The target is an NFACT RNA-binding domain-containing protein from a viral metagenome, possibly a single domain of it, with the sequence: MSYKTEIKCIRGQNIIFYIGKCAAGNFDIIDLAEENDIWFHISNESSAHVIASIPENTDKKELKYIIKQGAILCKQHSRYKTSKQSTTIVFTKVKHVTKTTIPGTVIISEEKVVHI

The starting design is a 93-residue minibinder: PSLLVAVLTDLVVFAQLIKDANRNGDDAALKTLKDKSLKIIKDNGDDPEFKDAVEIARELVVAVEKGLSDDEVNAIRDKGKAELAKEGLSIYS

The predicted pose of the binder on its target:
Amino acid sequence: MSYKTEIKCIRGQNIIFYIGKCAAGNFDIIDLAEENDIWFHISNESSAHVIASIPENTDKKELKYIIKQGAILCKQHSRYKTSKQSTTIVFTKVKHVTKTTIPGTVIISEEKVVHI
Amino acid sequence: PSLLVAVLTDLVVFAQLIKDANRNGDDAALKTLKDKSLKIIKDNGDDPEFKDAVEIARELVVAVEKGLSDDEVNAIRDKGKAELAKEGLSIYS
Repeated sequence: MSYKTEIKCIRGQNIIFYIGKCAAGNFDIIDLAEENDIWFHISNESSAHVIASIPENTDKKELKYIIKQGAILCKQHSRYKTSKQSTTIVFTKVKHVTKTTIPGTVIISEEKVVHI
Repeated sequence: PSLLVAVLTDLVVFAQLIKDANRNGDDAALKTLKDKSLKIIKDNGDDPEFKDAVEIARELVVAVEKGLSDDEVNAIRDKGKAELAKEGLSIYS
């Protein structure tokens, strides 16, 4: 399969995360996502793409927990899985993610960072 | 998404494709990538807004002509990424 699905219970709500397993899978999860879902990637190098499916009516407090979990998953599926050092994870809404002609490669705007 | 952003994105993509073509010995792909880079130079060479993009395109032409290493081509790609960053954009694989 070109991507994984993981479900995490966050503050009593089941949140779905998609994790790309290859270049094609990294595009496939973008295609199935909604515009306000959150996309995650390791800063400044190649990595699996992660998308958190964001429920409608998610408030800012809930979103912060979901973003933290998505960043943790992004690190866990990267070369930094076992690193004790802080890893910089970039994230943005899927609507700010644009596919390029190279499979798995995207252009993003409005990027934010979190350190895990 | 300005014309400049589209050109810079193409240049980053061309750098990656040059590495693939070199690895596969694909001379036809290399010629196509050189010709596309030359077209960027021709179309934009007198426009100050495209000065850095045109320089990157010239470096890609040299990369094809000289058979530059992956590390040398990556340095050119990274210039394209830096120009995208000036536009508020990042490219990720």

The site centres on a target strand running through V106, I107 and I108. Loops on either side contribute T100, I102, T105, S109 and E111, and nearby lie W39, H41, S43, H49 and V90. All structures and outcomes described here are computed, and none has been measured in an experiment.

In the starting design, a short binder strand pairs with the target strand through backbone hydrogen bonds, from S90 to target I108 and from Y92 to target V106. Binder T9, L89 and I91 gather around target I107, while V13 and Q16 of the binder's first helix meet target I102. Each variant is made from, and compared with, the best design so far, called the reference. Edits always refer to binder positions.

## Variant 1: L84A and L89I

The predicted grip of the L84A/L89I variant on the target loosens. Binder L84, in the fourth helix, grazes target I107, and alanine gives up that contact. In the following loop, I89 keeps target I107 but loses S109. Binder I91 also loses target T105, while binder P1 and Y92 gain contacts with target I107 and E111, respectively. Thinner cover over the target strand may explain the decline, though the edits cannot be separated. Neither is kept.

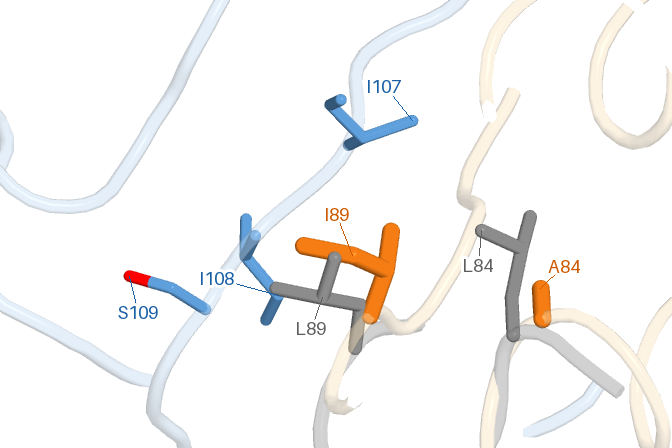
L89I and L84A beside target I107, I108 and S109, with old side chains in gray, new ones in orange and target residues in blue. Only one of the repeated predictions is pictured each time, with dashes for its possible hydrogen bonds; the text goes by what most predictions agree on, which may be fewer bonds.

## Variant 2: V13A and L89F

The V13A/L89F variant's computed affinity for the target increases. Binder A13 still meets target I102, and F89 lies against target I107 and S109, as leucine does. Binder Y92 loses its contact with target S43. A broad aromatic ring may cover the nonpolar I107 more fully, but the gain could come from either edit. This variant becomes the reference.

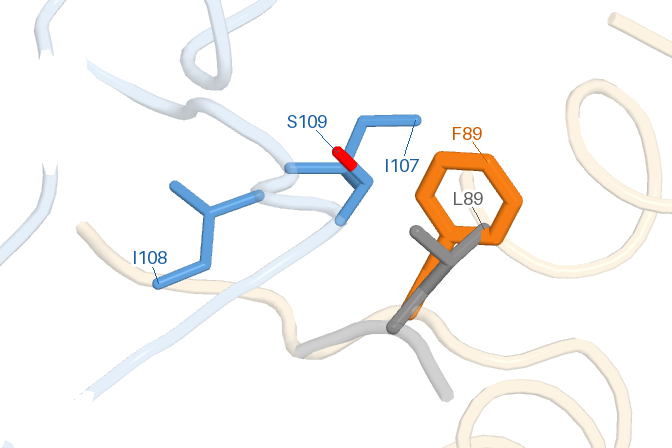
L89F beside target I107, I108 and S109.

## Variant 3: F89V, I91K, Y92F and S93D

With F89V, I91K, Y92F and S93D, the design is predicted to rank far below the reference as a binder. No reliable bound arrangement emerges, so the new contacts are unknown. The edits shrink one side chain on target I107, make another charged, and remove the hydroxyls that bond to target E111 and T105. Lysine against a hydrophobic surface is a plausible liability, though it is not isolated here. The reference stands.

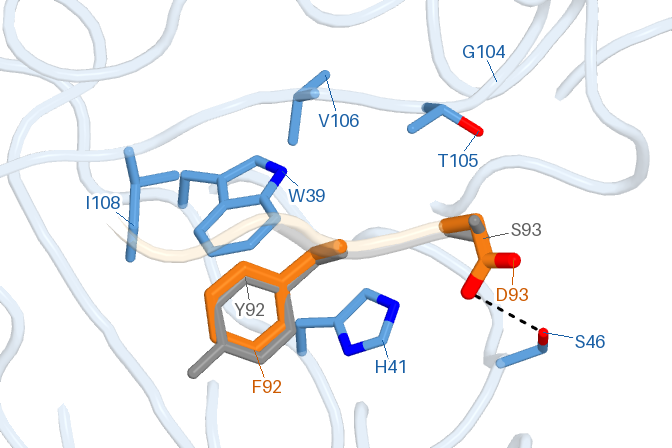
Y92F and S93D with target W39, H41, S46, T105, V106 and I108.

## Variant 4: Y92F and S93R

The modelled grip of the Y92F/S93R variant neither tightens nor loosens. Binder F92 loses the hydrogen bond to target E111 but retains the backbone bond to V106 and the ring contacts with W39, H41, V90 and I108. At the binder's last position, R93 trades bonds to target H49 and T105 for packing and a backbone bond at S46. The tyrosine hydroxyl therefore appears dispensable, unless arginine compensates for it. Neither edit is adopted.

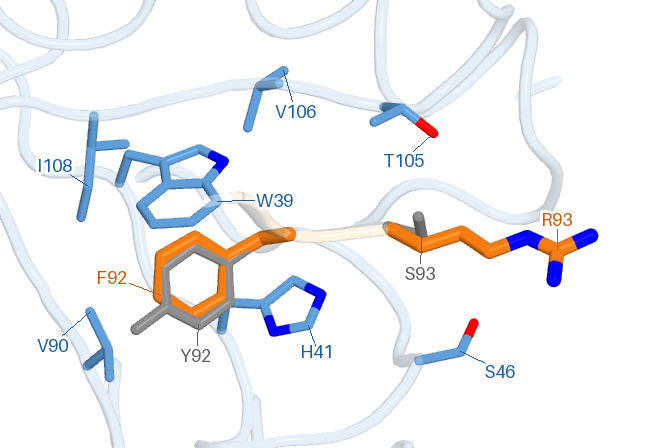
Y92F and S93R with target W39, H41, S46, V90, T105 and I108.

## Variant 5: V5S, G88E, F89K and I91F

This variant's predicted affinity for the target falls sharply, and its placement becomes uncertain. In the reference, binder F89 and I91 rest on target I107, V5 brushes it from the first helix, and G88 skims target I108 and S109. Polar and charged replacements, combined with a bulkier ring at 91, may disrupt this largely nonpolar cluster. All four edits are discarded.

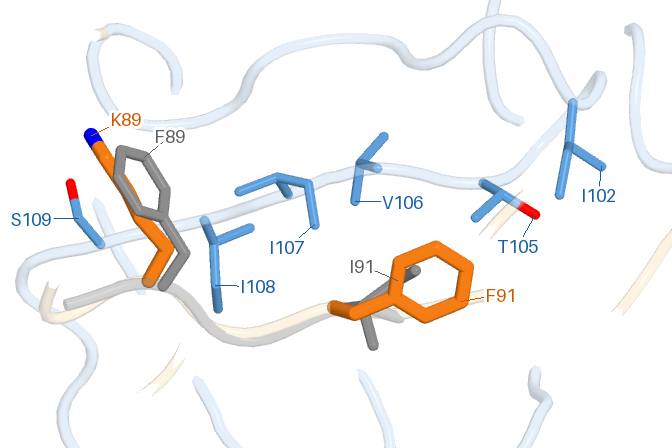
I91F and F89K with target I102, T105, I107 and S109.

## Variant 6: G88E

With G88E alone, the design likely ranks below the reference as a binder. Glutamate makes the same marginal contacts with target I108 and S109 as glycine, while binder Y92 gains target S43 and loses its bond to E111. These shifts explain little. Glycine may allow a loop conformation that other residues adopt less easily, or the added charge may be unfavorable near the target's acidic E111. G88 stays.

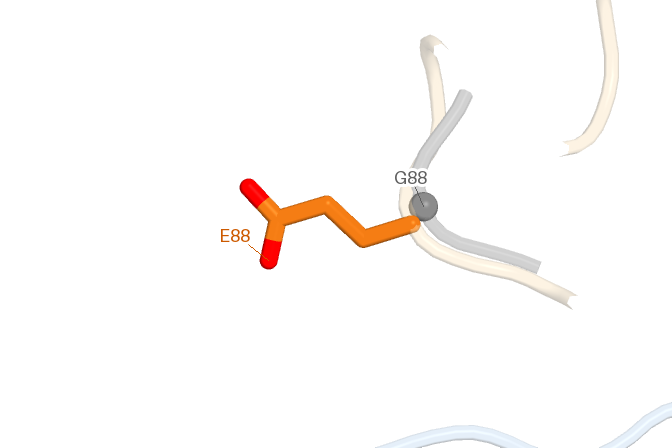
G88E, with no target residue close enough to be drawn.

## Variant 7: V73I

The computed grip of the V73I variant is essentially unchanged. The position lies in the binder's fourth helix, and neither residue makes a lasting contact with the target. An extra methylene away from the interface appears to be accommodated without benefit, and the reference keeps valine.

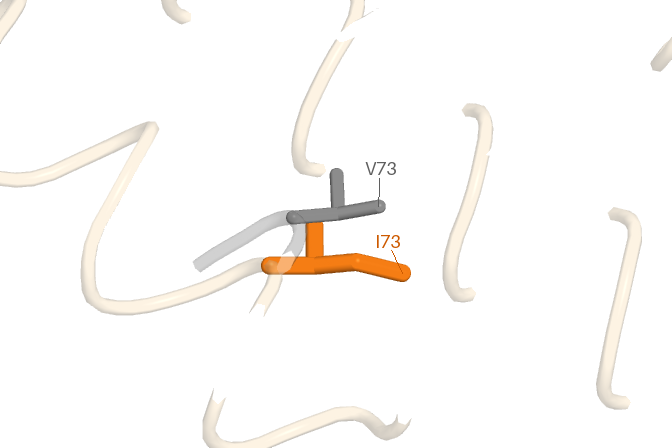
V73I, with no target residue near enough to appear.

## Variant 8: Y92N

The Y92N variant's predicted affinity for the target decreases. Binder N92 keeps the backbone bond to target V106, still touches W39 and H41, and adds a hydrogen bond to H41. However, it no longer reaches target V90, I108 or E111. Since phenylalanine is tolerated in variant 4 without the E111 bond, the missing ring is the likelier cause: a small amide cannot fill the same hydrophobic space. Y92 is retained.

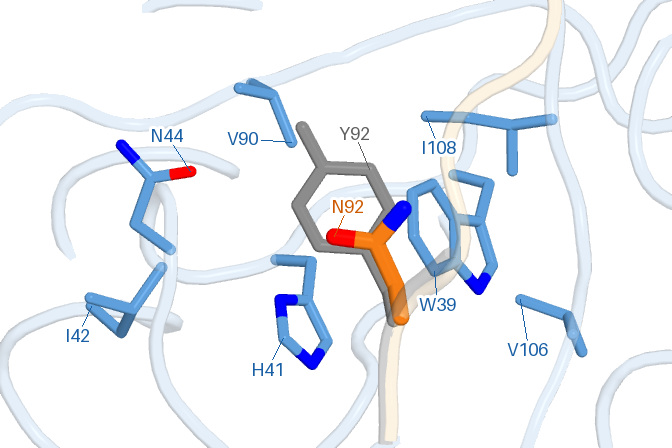
Y92N with target W39, H41, V90, V106 and I108.

## Variant 9: F89Y and S93A

With F89Y and S93A, the design likely ranks alongside the reference as a binder. Binder Y89 preserves the contacts with target I107 and S109. A93 loses the bond to target T105, but its backbone bonds to H41 as well as H49. The binder's terminus thus seems able to find polar partners without a serine hydroxyl. The reference is unchanged.

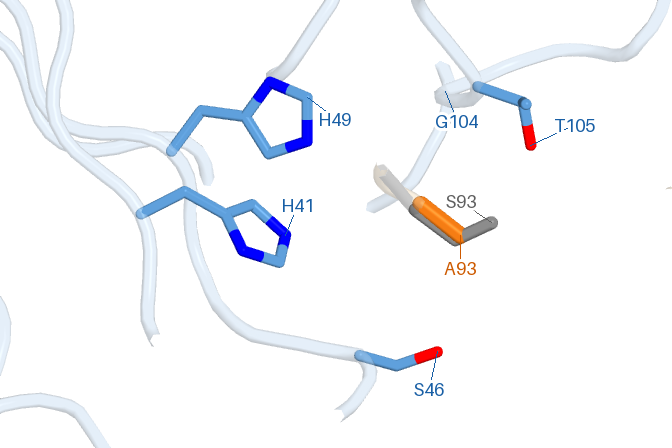
S93A with target H41, S46, H49, G104 and T105.

## Variant 10: F89I, S90N, I91E and S93F

The predicted grip of this variant loosens greatly, leaving no dependable model of the complex. The edits remove the ring at binder position 89, replace the serines that bond to target E111 and T105, and put a carboxylate where isoleucine meets target T105 and I107. Burying that charge would be costly, but the individual effects are unresolved. None is carried forward.

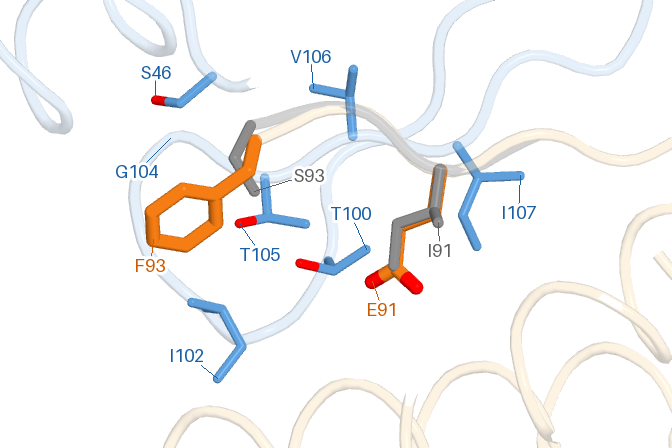
S93F and I91E with target S46, I102, T105 and I107.

## Variant 11: V5T, A13G, G88T and I91A

This variant's computed affinity for the target drops steeply, and its position on the target cannot be trusted. Alanine at 91 removes most of a side chain that covers target I107. Glycine at 13 removes the methyl group facing target I102 and may destabilize the binder's helix, while the threonines alter the edge of the interface. Lost nonpolar contact is a reasonable, unproven explanation. The reference remains.

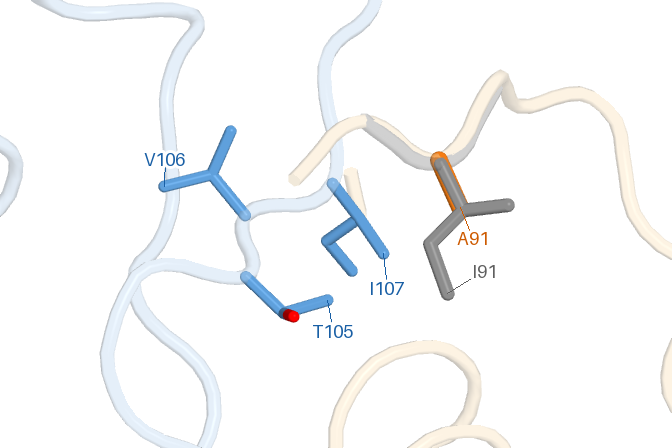
I91A beside target T105, V106 and I107.

## Variant 12: V5A, T9S, G88K and I91L

With V5A, T9S, G88K and I91L, the design is expected to rank far below the reference as a binder, again without a credible bound structure. In the reference, binder T9 contacts target T100 and I107. Trimming both T9 and V5 may weaken the helix's support of the interface, and lysine displaces the loop glycine. Even a fairly conservative edit like I91L cannot be judged in this company. All four are set aside.

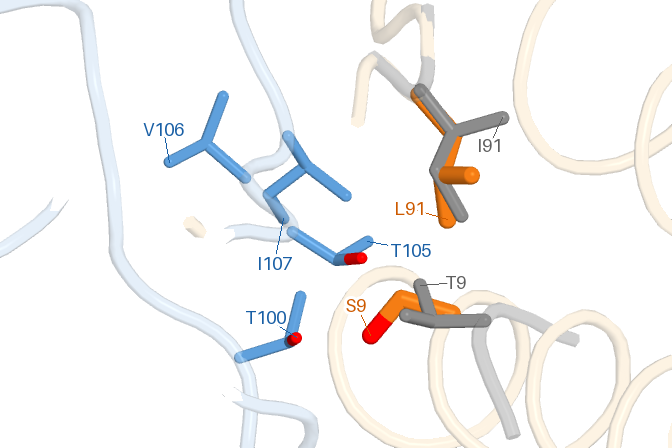
I91L and T9S with target T100, T105, V106 and I107.

## Variant 13: A13N

The predicted grip of the A13N variant tightens markedly. Binder N13 keeps the contact with target I102, and binder L17, one helical turn further on, now joins it. Binder Y92 regains target S43 and loses its bond to E111. Asparagine may seat the helix better against this loop, where an amide suits the nearby threonines, although these contacts only partly explain so large a gain. The variant becomes the reference.

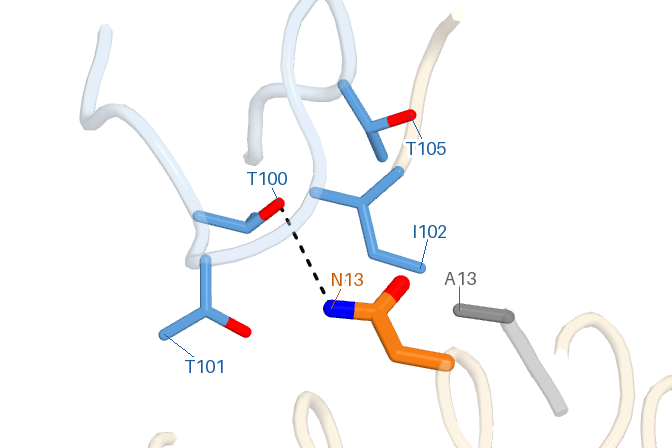
A13N beside target T100, T101, I102 and T105.

## Variant 14: P1I, L11V, N44H and D52N

This variant's modelled affinity for the target increases. At the binder's first position, proline's contact with target I107 gives way to an isoleucine contact with target T98. The other edited positions, in the binder's first three helices, have no steady contact before or after. Binder N13 also shows a hydrogen bond to target T100 in this design. The gain may arise at the interface or within the binder's fold, and all four edits enter the reference together.

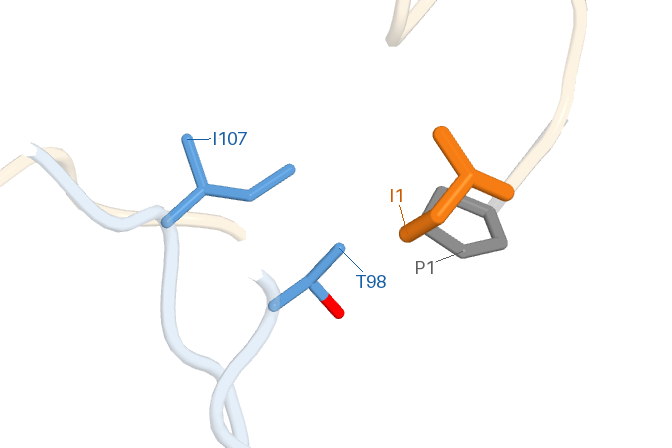
P1I with target T98 and I107.

## Variant 15: N13D, G88K, F89V and S93A

With N13D, G88K, F89V and S93A, the design likely ranks far below the reference as a binder. Binder D13 still meets target I102 but loses the bond to T100, perhaps because aspartate lacks the amide's hydrogen-bond donor. V89 loses target S109, K88 stays peripheral, and A93 exchanges its bonds to target H49 and T105 for glancing contacts. Binder Y92 recovers its bond to target E111. Because S93A is tolerated in variant 9, the other edits are more suspect. None is kept.

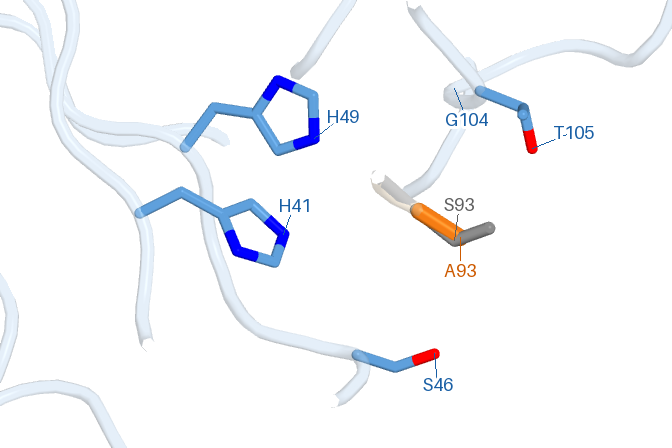
S93A with target H41, S46, H49, G104 and T105.

## Variant 16: F89Y

The predicted grip of the F89Y variant holds steady. Both rings lie against target I107 and S109, and the hydroxyl adds no new bond to the target. In agreement with variant 9, the position seems to accept either aromatic residue. The reference keeps F89.

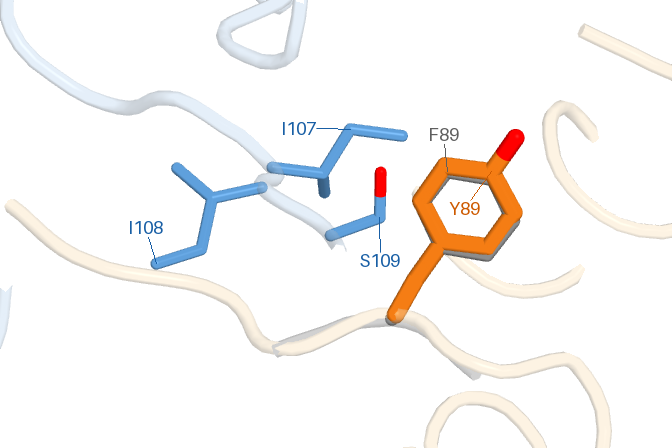
F89Y beside target I107, I108 and S109.

## Variant 17: I91L

The I91L variant's computed affinity for the target is maintained. Leucine offers similar nonpolar bulk and touches the same target residues, T105 and I107. This suggests that I91L alone does not account for the decline in variant 12, although the reference has since changed. I91 remains.

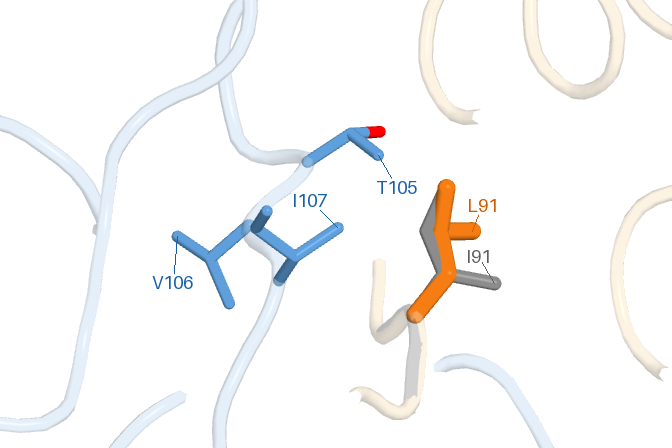
I91L beside target T105, V106 and I107.

## Variant 18: S90W

With S90W, the design likely ranks below the reference as a binder. The backbone bond to target I108 survives, but serine's hydrogen bond to target E111 is replaced by tryptophan contacts with I108 and E111. Binder Y92 bonds to target E111 and loses S43. A small hydroxyl probably suits the carboxylate better than a bulky ring does, despite the added packing. The edit is not adopted.

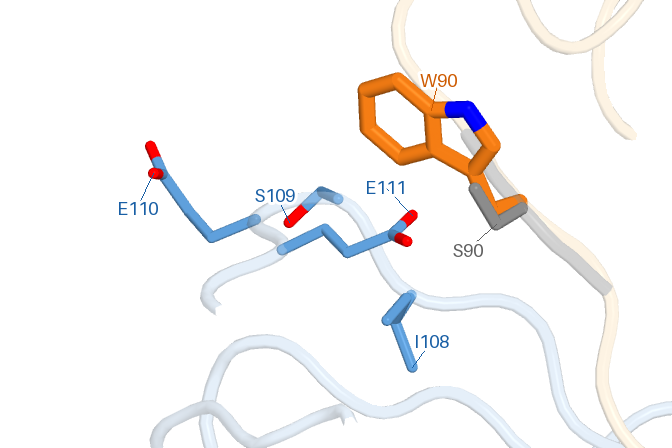
S90W with target I108, S109, E110 and E111.

## What the predictions favor

The best design overall is variant 14, which carries P1I, L11V, V13N, N44H, D52N and L89F. It is predicted to bind far better than the starting design, and its interface is modelled with confidence.

Final sequence: ISLLVAVLTDVVNFAQLIKDANRNGDDAALKTLKDKSLKIIKDHGDDPEFKNAVEIARELVVAVEKGLSDDEVNAIRDKGKAELAKEGFSIYS

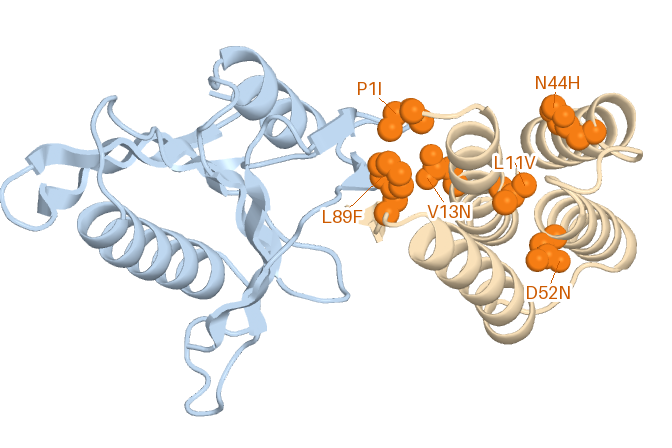
The final complex, with the target in pale blue, the binder in pale orange and side chains that differ from the start as orange spheres.

The predictions favor a short binder strand paired with target V106 and I108, with nonpolar side chains covering target I107. Phenylalanine or tyrosine serves at binder position 89, and isoleucine or leucine at 91. Position 92 appears to need an aromatic ring among target W39, H41, V90 and I108, whereas its bond to E111 does not track the outcomes. Serine at 90 provides a compact partner for E111, and position 93 is more permissive.

On the binder's first helix, asparagine at 13, facing target T100 and I102, gives the largest predicted gain from a single edit. T9, L17 and the terminal I1 complete this side of the interface, though their separate contributions are untested.

The predictions argue against glutamate at 88, tryptophan at 90 and asparagine at 92, each unfavorable alone. With less certainty, since the evidence comes from combined edits, they also discourage aspartate at 13 and any set of changes that shrinks or charges the side chains around target I107.